# Antibody Fv changes against a Paraliobacillus iron-sulfur cluster biosynthesis family protein

The site on this Paraliobacillus iron-sulfur cluster biosynthesis family protein posed a mixed chemical problem. A binder had to cover a helix bearing two phenylalanines and a methionine while accommodating the charged side chains and polar backbone of neighboring strands and loops. All structures and outcomes here were computed, not measured, and real binding may differ.

Target: MNLTITEIAVEKLKALNTHNQNYLVLLYDNDGCDCSVSGIPTIRFSNNRKEKDNDVTCTEFDVIVDSFHEMFFESEVKLDFIGNVFRLSSPAGMLNPVISRKTVIKEVLA

Starting Fv: VH: EVQLVESGGGLVQPGGSLRLSCAASGFTSSAVMAHWVRQAPGKGLEWVAYIIFSLGRTSYADSVKGRFTISADTSKNTAYLQMNSLRAEDTAVYYCARSDLSYDLALVYWGQGTLVTVSS VL: DIQMTQSPSSLSASVGDRVTITCRASQSISYKLAWYQQKPGKAPKLLIYSVSDLASGVPSRFSGSRSGTDFTLTISSLQPEDFATYYCQQVSRGSWTFGQGTKVEIK

Folding the sequences together gives this model.
Amino acid sequence: MNLTITEIAVEKLKALNTHNQNYLVLLYDNDGCDCSVSGIPTIRFSNNRKEKDNDVTCTEFDVIVDSFHEMFFESEVKLDFIGNVFRLSSPAGMLNPVISRKTVIKEVLA
Amino acid sequence: EVQLVESGGGLVQPGGSLRLSCAASGFTSSAVMAHWVRQAPGKGLEWVAYIIFSLGRTSYADSVKGRFTISADTSKNTAYLQMNSLRAEDTAVYYCARSDLSYDLALVYWGQGTLVTVSS
Amino acid sequence: DIQMTQSPSSLSASVGDRVTITCRASQSISYKLAWYQQKPGKAPKLLIYSVSDLASGVPSRFSGSRSGTDFTLTISSLQPEDFATYYCQQVSRGSWTFGQGTKVEIK
């Protein structure tokens, strides 16, 4: 699996990583309250690498994904920053159209 | 609690078609994939197909590729199996099941099964 | 496709016996293996996921382990309610194949 990050998204991620988290994590976030399908692919910074995490190829960051979450992504994934939010997409289509800065730094926030 | 109920099984002639339904209630957001698993009389379990709800991505066992289609209507909490060009070897109890992220995608929720008989 | 070879196909044992069932994957599947119990006329029930993690409500006499591509389900002290057929399943990308099953009969 490969993650491509646009130049503007790299800048925004570096500006957000004020606590020098070691990893950018791709994950399927199921933190919804709805009884229907409400989970969505997303990203966040973390220092926590688990035994079941796989590396994701990326030139700008150390990127990981839980091996069981990997199937919710494509082999090629793109992260962009447009309209003051991050966007996660693939050649097959949009994976997550709105990822807030707060989502990316969720583990740092108290 | 998650409850799954299959319907649409029955007797059909070879070359015929059936559509199975799997209605669900009590979903959690972690129940992220639907599956069909079949069991021929006196035989073991055979995985048939899955669909990933968020992506619409599907996968099929080689034995059913090109003949069966899995789909979902998330607004109705229902998964479907369209079975075409049925053969005698497709005779089985068909279970629907759900994978759950909290169980590392293992099939934790199962329906009661619906019998499909393909016979002249 | 990844093939799952399960053995034995059947066994008979007495209450209190230690029972061991094995599955071998045709290629590496890491921790992507689950075990199911099925009683006659009923749907399968998840016992173990991720090789060794017990599903909710499963008694501690059940355990799972891995050595490379060889996976083991152990029942430490067989009980009368453990009469069933047991299946392993790989939950890797592609086909999610089951083993052939092991029927456990209690003497």

Numbering is sequential along each chain and follows no antibody scheme.

## Trial 1: heavy-chain I52R and S54D

Heavy-chain I52R and S54D were together predicted to be deleterious, so the starting Fv remained the working design. I52 had touched target M71 and F72, and S54 had touched target Y28. The variant could not be placed reliably, leaving the cost of charges beside these largely nonpolar groups as only a plausible explanation.

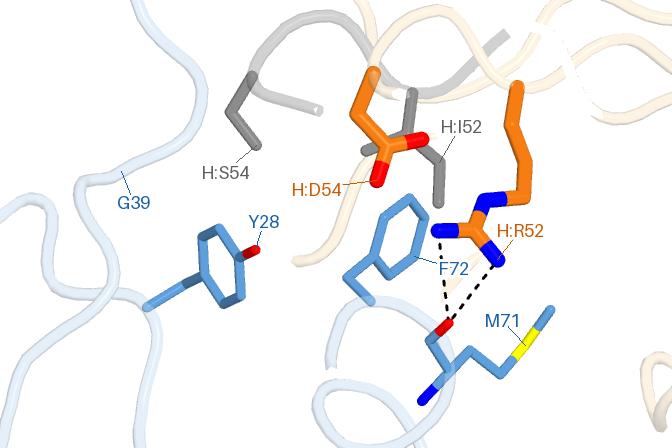
Heavy-chain I52R and S54D, with old side chains gray, new ones orange, and target Y28, M71 and F72 blue. Throughout, dashed lines are the polar contacts of just the one model drawn; only those that persist from model to model count as bonds in the text.

## Trial 2: heavy-chain M33W and R57K

With heavy-chain M33W and R57K, predicted binding was much weaker, and both were discarded. M33 had rested on target M71, while R57 had hydrogen-bonded to the backbone of target M71 and F73 and paired with E74. No dependable binding geometry emerged. Tryptophan may have been too bulky, or lysine unable to match arginine's several hydrogen bonds.

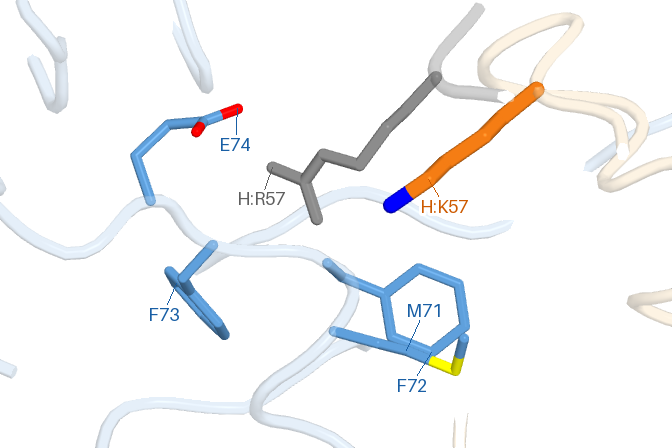
Heavy-chain R57K beside target M71, F72, F73 and E74.

## Trial 3: heavy-chain Y50W

Heavy-chain Y50W was predicted to be neutral and was not adopted. Both rings lay against target M71, so the larger one apparently added nothing useful.

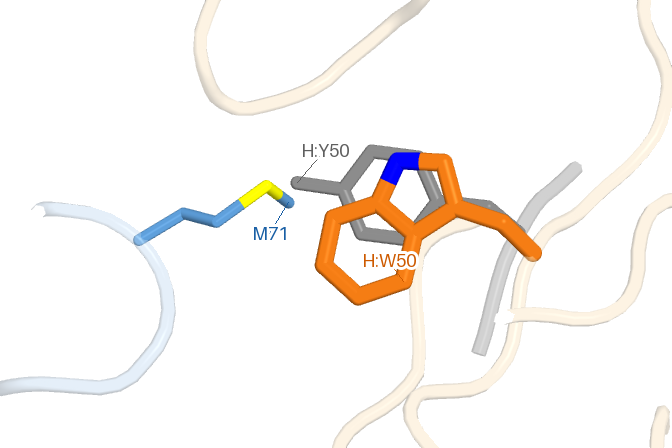
Heavy-chain Y50W beside target M71.

## Trial 4: light-chain W96D

Light-chain W96D left predicted affinity about the same, and the working design kept tryptophan. Aspartate gave up the contact with target M71, while light-chain K32 gained a salt bridge to target E70. Either the tryptophan contributed little or shifts elsewhere compensated.

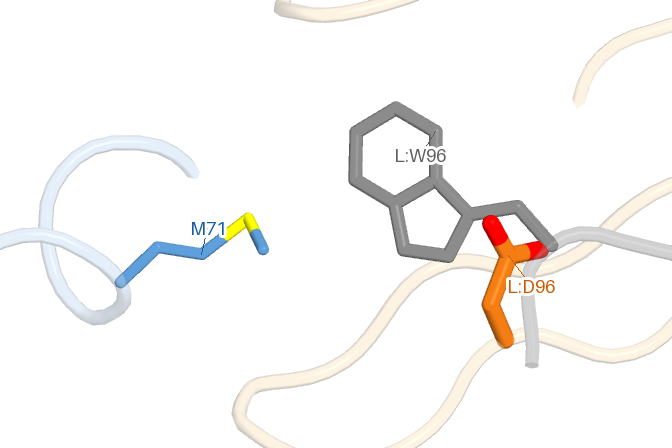
Light-chain W96D beside target M71.

## Trial 5: heavy-chain S54Y

Predicted affinity rose with heavy-chain S54Y, which entered the working design. Serine had touched target Y28. Tyrosine reached target I40 and P41 and hydrogen-bonded to the backbone of L95. A ring tipped with a hydroxyl probably suited this mix of nonpolar side chains and available backbone, although heavy-chain R57 lost its bond to target F73.

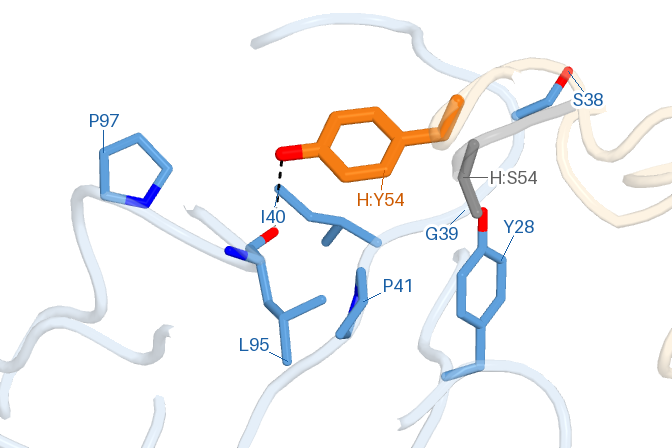
Heavy-chain S54Y with target Y28, I40, P41 and L95.

## Trial 6: heavy-chain Y54S and light-chain W96H

Combining heavy-chain Y54S with light-chain W96H was computed to be unfavorable, and neither was kept. Serine traded the contacts with target I40, P41 and L95 for a hydrogen bond to Y28, and histidine only grazed target M71. Trials 4 and 5 suggested that losing tyrosine was the likelier cause.

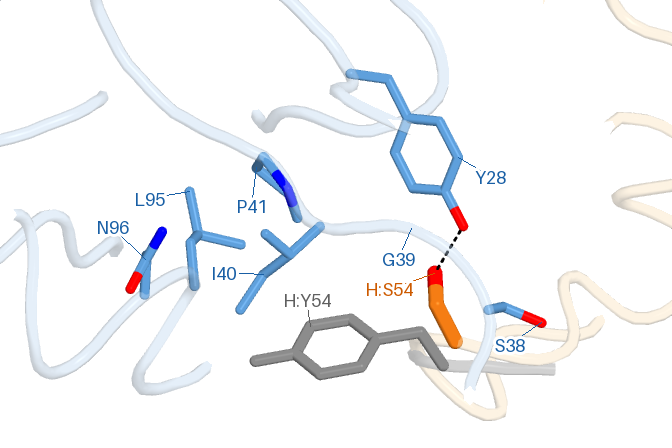
Heavy-chain Y54S with target Y28, I40, P41 and L95.

## Trial 7: heavy-chain S29F and Y54S

Heavy-chain S29F and Y54S made predicted binding far weaker and were rejected. Phenylalanine touched target S36 but could not keep S29's hydrogen bonds to target N30. Position 54 again withdrew from target I40, P41 and L95. Both losses may have contributed.

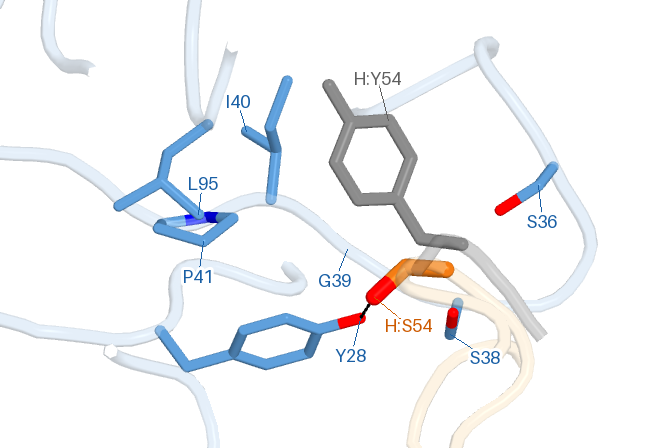
Heavy-chain Y54S among target Y28, S36, I40, P41 and L95.

## Trial 8: heavy-chain S30V and V32P

Heavy-chain S30V and V32P were predicted to be beneficial and were carried forward. Where serine had merely brushed target N30, valine settled against both Y28 and N30. Proline preserved position 32's contacts with target Y28 and F72. Heavy-chain A31 gained a backbone-to-backbone hydrogen bond with target V37, while heavy-chain S29 lost its bond to the target N30 backbone. Added nonpolar surface or a stiffer CDR-H1 loop could have helped, but neither change was tested alone.

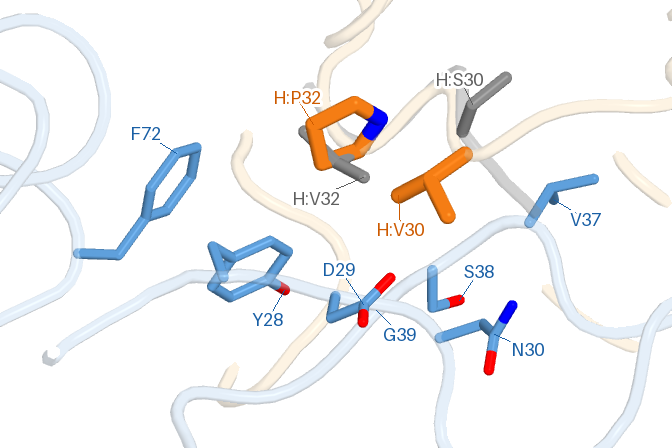
Heavy-chain S30V and V32P near target Y28, N30, V37 and F72.

## Trial 9: heavy-chain Y54F

Predicted affinity fell with heavy-chain Y54F, so tyrosine stayed. Phenylalanine still met target I40 and P41 and also touched Y28 and L95, but lacked the hydroxyl that had bonded to the L95 backbone. That hydrogen bond therefore seemed to add something the ring alone could not.

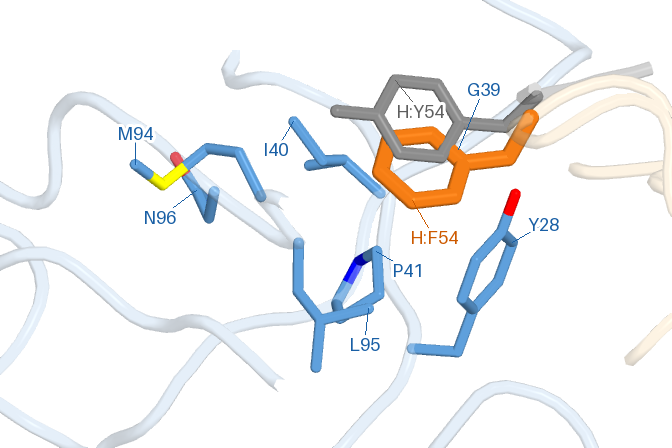
Heavy-chain Y54F with target Y28, I40, P41 and L95.

## Trial 10: heavy-chain Y54D

Heavy-chain Y54D was computed to be strongly unfavorable and was dropped. Aspartate hydrogen-bonded to target Y28, S38 and the G39 backbone, but abandoned I40, P41 and L95. The new bonds presumably could not repay the lost contacts and the cost of stripping water from a carboxylate.

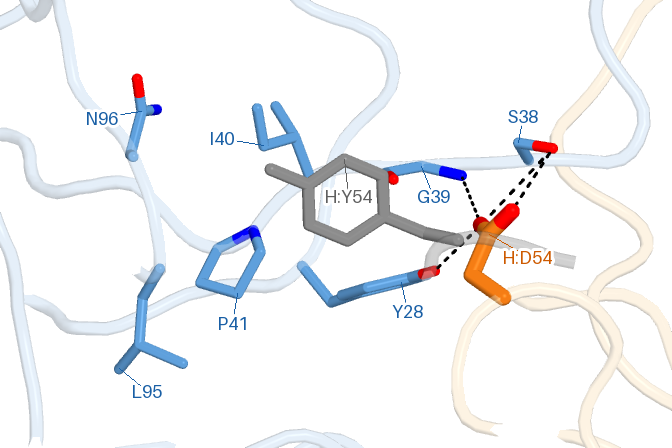
Heavy-chain Y54D with target Y28, S38, G39, I40 and L95.

## Trial 11: heavy-chain L101P

After heavy-chain L101P, predicted affinity fell sharply, and the working design retained leucine. Proline still touched target Y28 and F72 but no longer H69. Heavy-chain Y54 also lost target I40 and its bond to L95, suggesting that constraining CDR-H3 had shifted the wider interface.

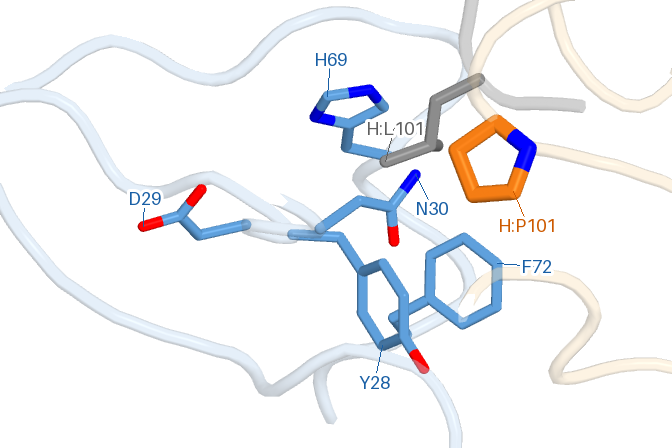
Heavy-chain L101P near target Y28, H69 and F72.

## Trial 12: heavy-chain Y54S and D104E

The pairing of heavy-chain Y54S and D104E was predicted to be highly deleterious and was set aside. Serine again forfeited tyrosine's contacts. Glutamate stayed against target F68 but lost aspartate's salt bridge to K52, while remaining near the negative target D66. Conserving the charge had not conserved the ion pair, though its share of the decline was unclear.

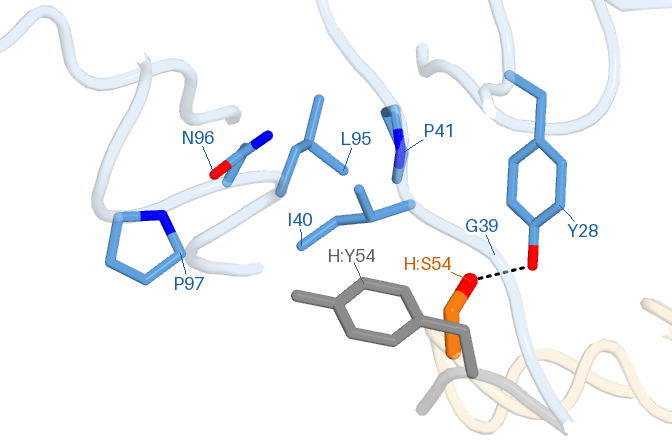
Heavy-chain Y54S beside target Y28, I40, P41 and L95.

## Trial 13: heavy-chain D104L and L105V

Predicted binding was much weaker with heavy-chain D104L and L105V, and neither was retained. Leucine at 104 kept touching target F68 and removed the like charge near D66, but sacrificed the K52 salt bridge. The shorter valine at 105 reached only target F72, losing F68 and M71. Either loss could have been responsible.

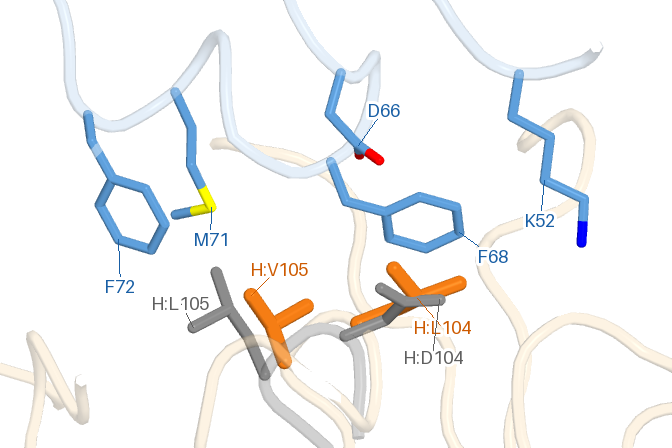
Heavy-chain D104L and L105V with target K52, D66, F68, M71 and F72.

## Trial 14: heavy-chain Y50V

Heavy-chain Y50V was computed to be very unfavorable, leaving the working design unchanged. Tyrosine had leaned on target M71, whereas valine made no lasting contact. Since tryptophan had been tolerated, this position appeared to need a large side chain's reach.

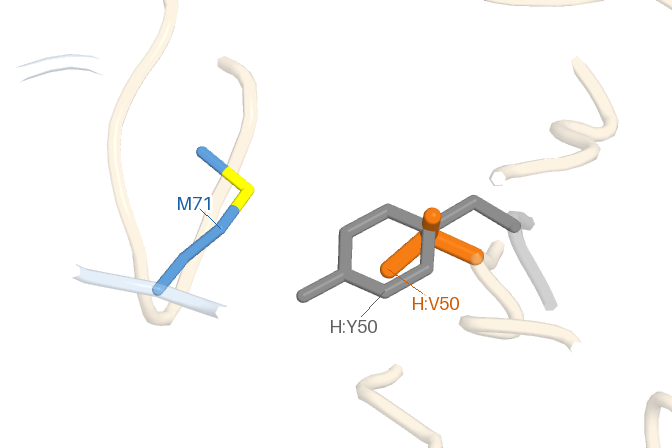
Heavy-chain Y50V beside target M71.

## Trial 15: heavy-chain F27I and light-chain Y31I

With heavy-chain F27I and light-chain Y31I, predicted binding was stronger, and both joined the working design. I27 kept the contact with target V37. I31 still met target K52 and F68 but lost tyrosine's hydrogen bond to E51. Light-chain S50 and D53 also lost their polar links to target K52. These contacts did not explain the gain.

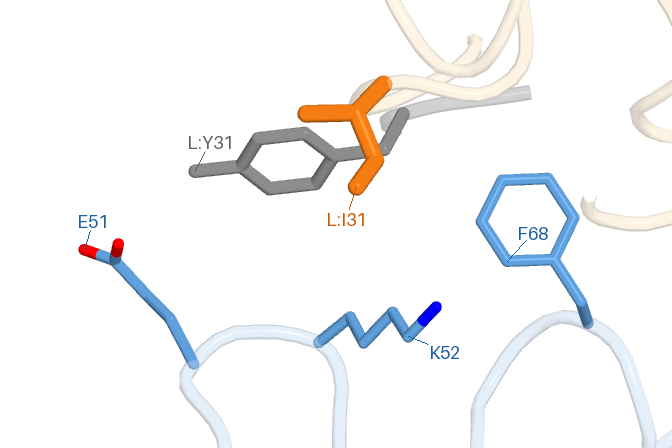
Light-chain Y31I near target E51, K52 and F68.

## The resulting design and what the predictions favored

The best design combined heavy-chain F27I, S30V, V32P and S54Y with light-chain Y31I. Its interface was modelled with confidence, and its predicted binding was far stronger than at the start.

Final Fv: VH: EVQLVESGGGLVQPGGSLRLSCAASGITSVAPMAHWVRQAPGKGLEWVAYIIFYLGRTSYADSVKGRFTISADTSKNTAYLQMNSLRAEDTAVYYCARSDLSYDLALVYWGQGTLVTVSS VL: DIQMTQSPSSLSASVGDRVTITCRASQSISIKLAWYQQKPGKAPKLLIYSVSDLASGVPSRFSGSRSGTDFTLTISSLQPEDFATYYCQQVSRGSWTFGQGTKVEIK

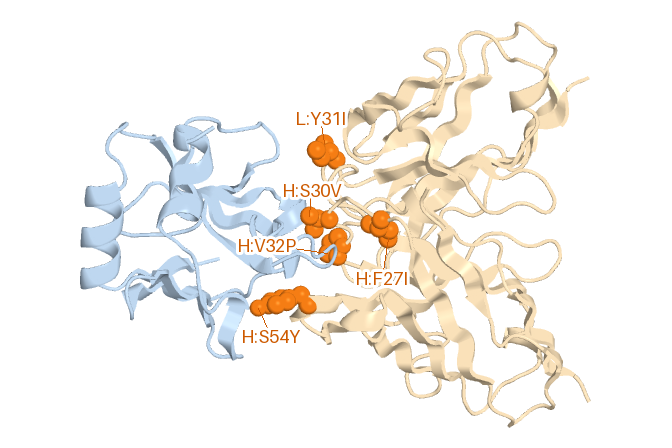
The whole final complex, with the target pale blue, the binder pale orange and side chains differing from the start as orange spheres.

The predictions favored nonpolar cover over target F68, M71 and F72, including a large aromatic at heavy-chain 50 and leucines at heavy-chain 101 and probably 105. At heavy-chain 54 they preferred tyrosine, with its ring against target I40 and P41 and its hydroxyl at the L95 backbone.

On the evidence of paired changes only, they also favored heavy-chain V30 with P32 beside target Y28, isoleucines at heavy-chain 27 and light-chain 31, and keeping heavy-chain R57 and D104 opposite target E74 and K52. Light-chain 96 appeared more forgiving. The changes to avoid were a small side chain at heavy-chain 50 or 54, proline at heavy-chain 101, and added charge around heavy-chain 52 and 54.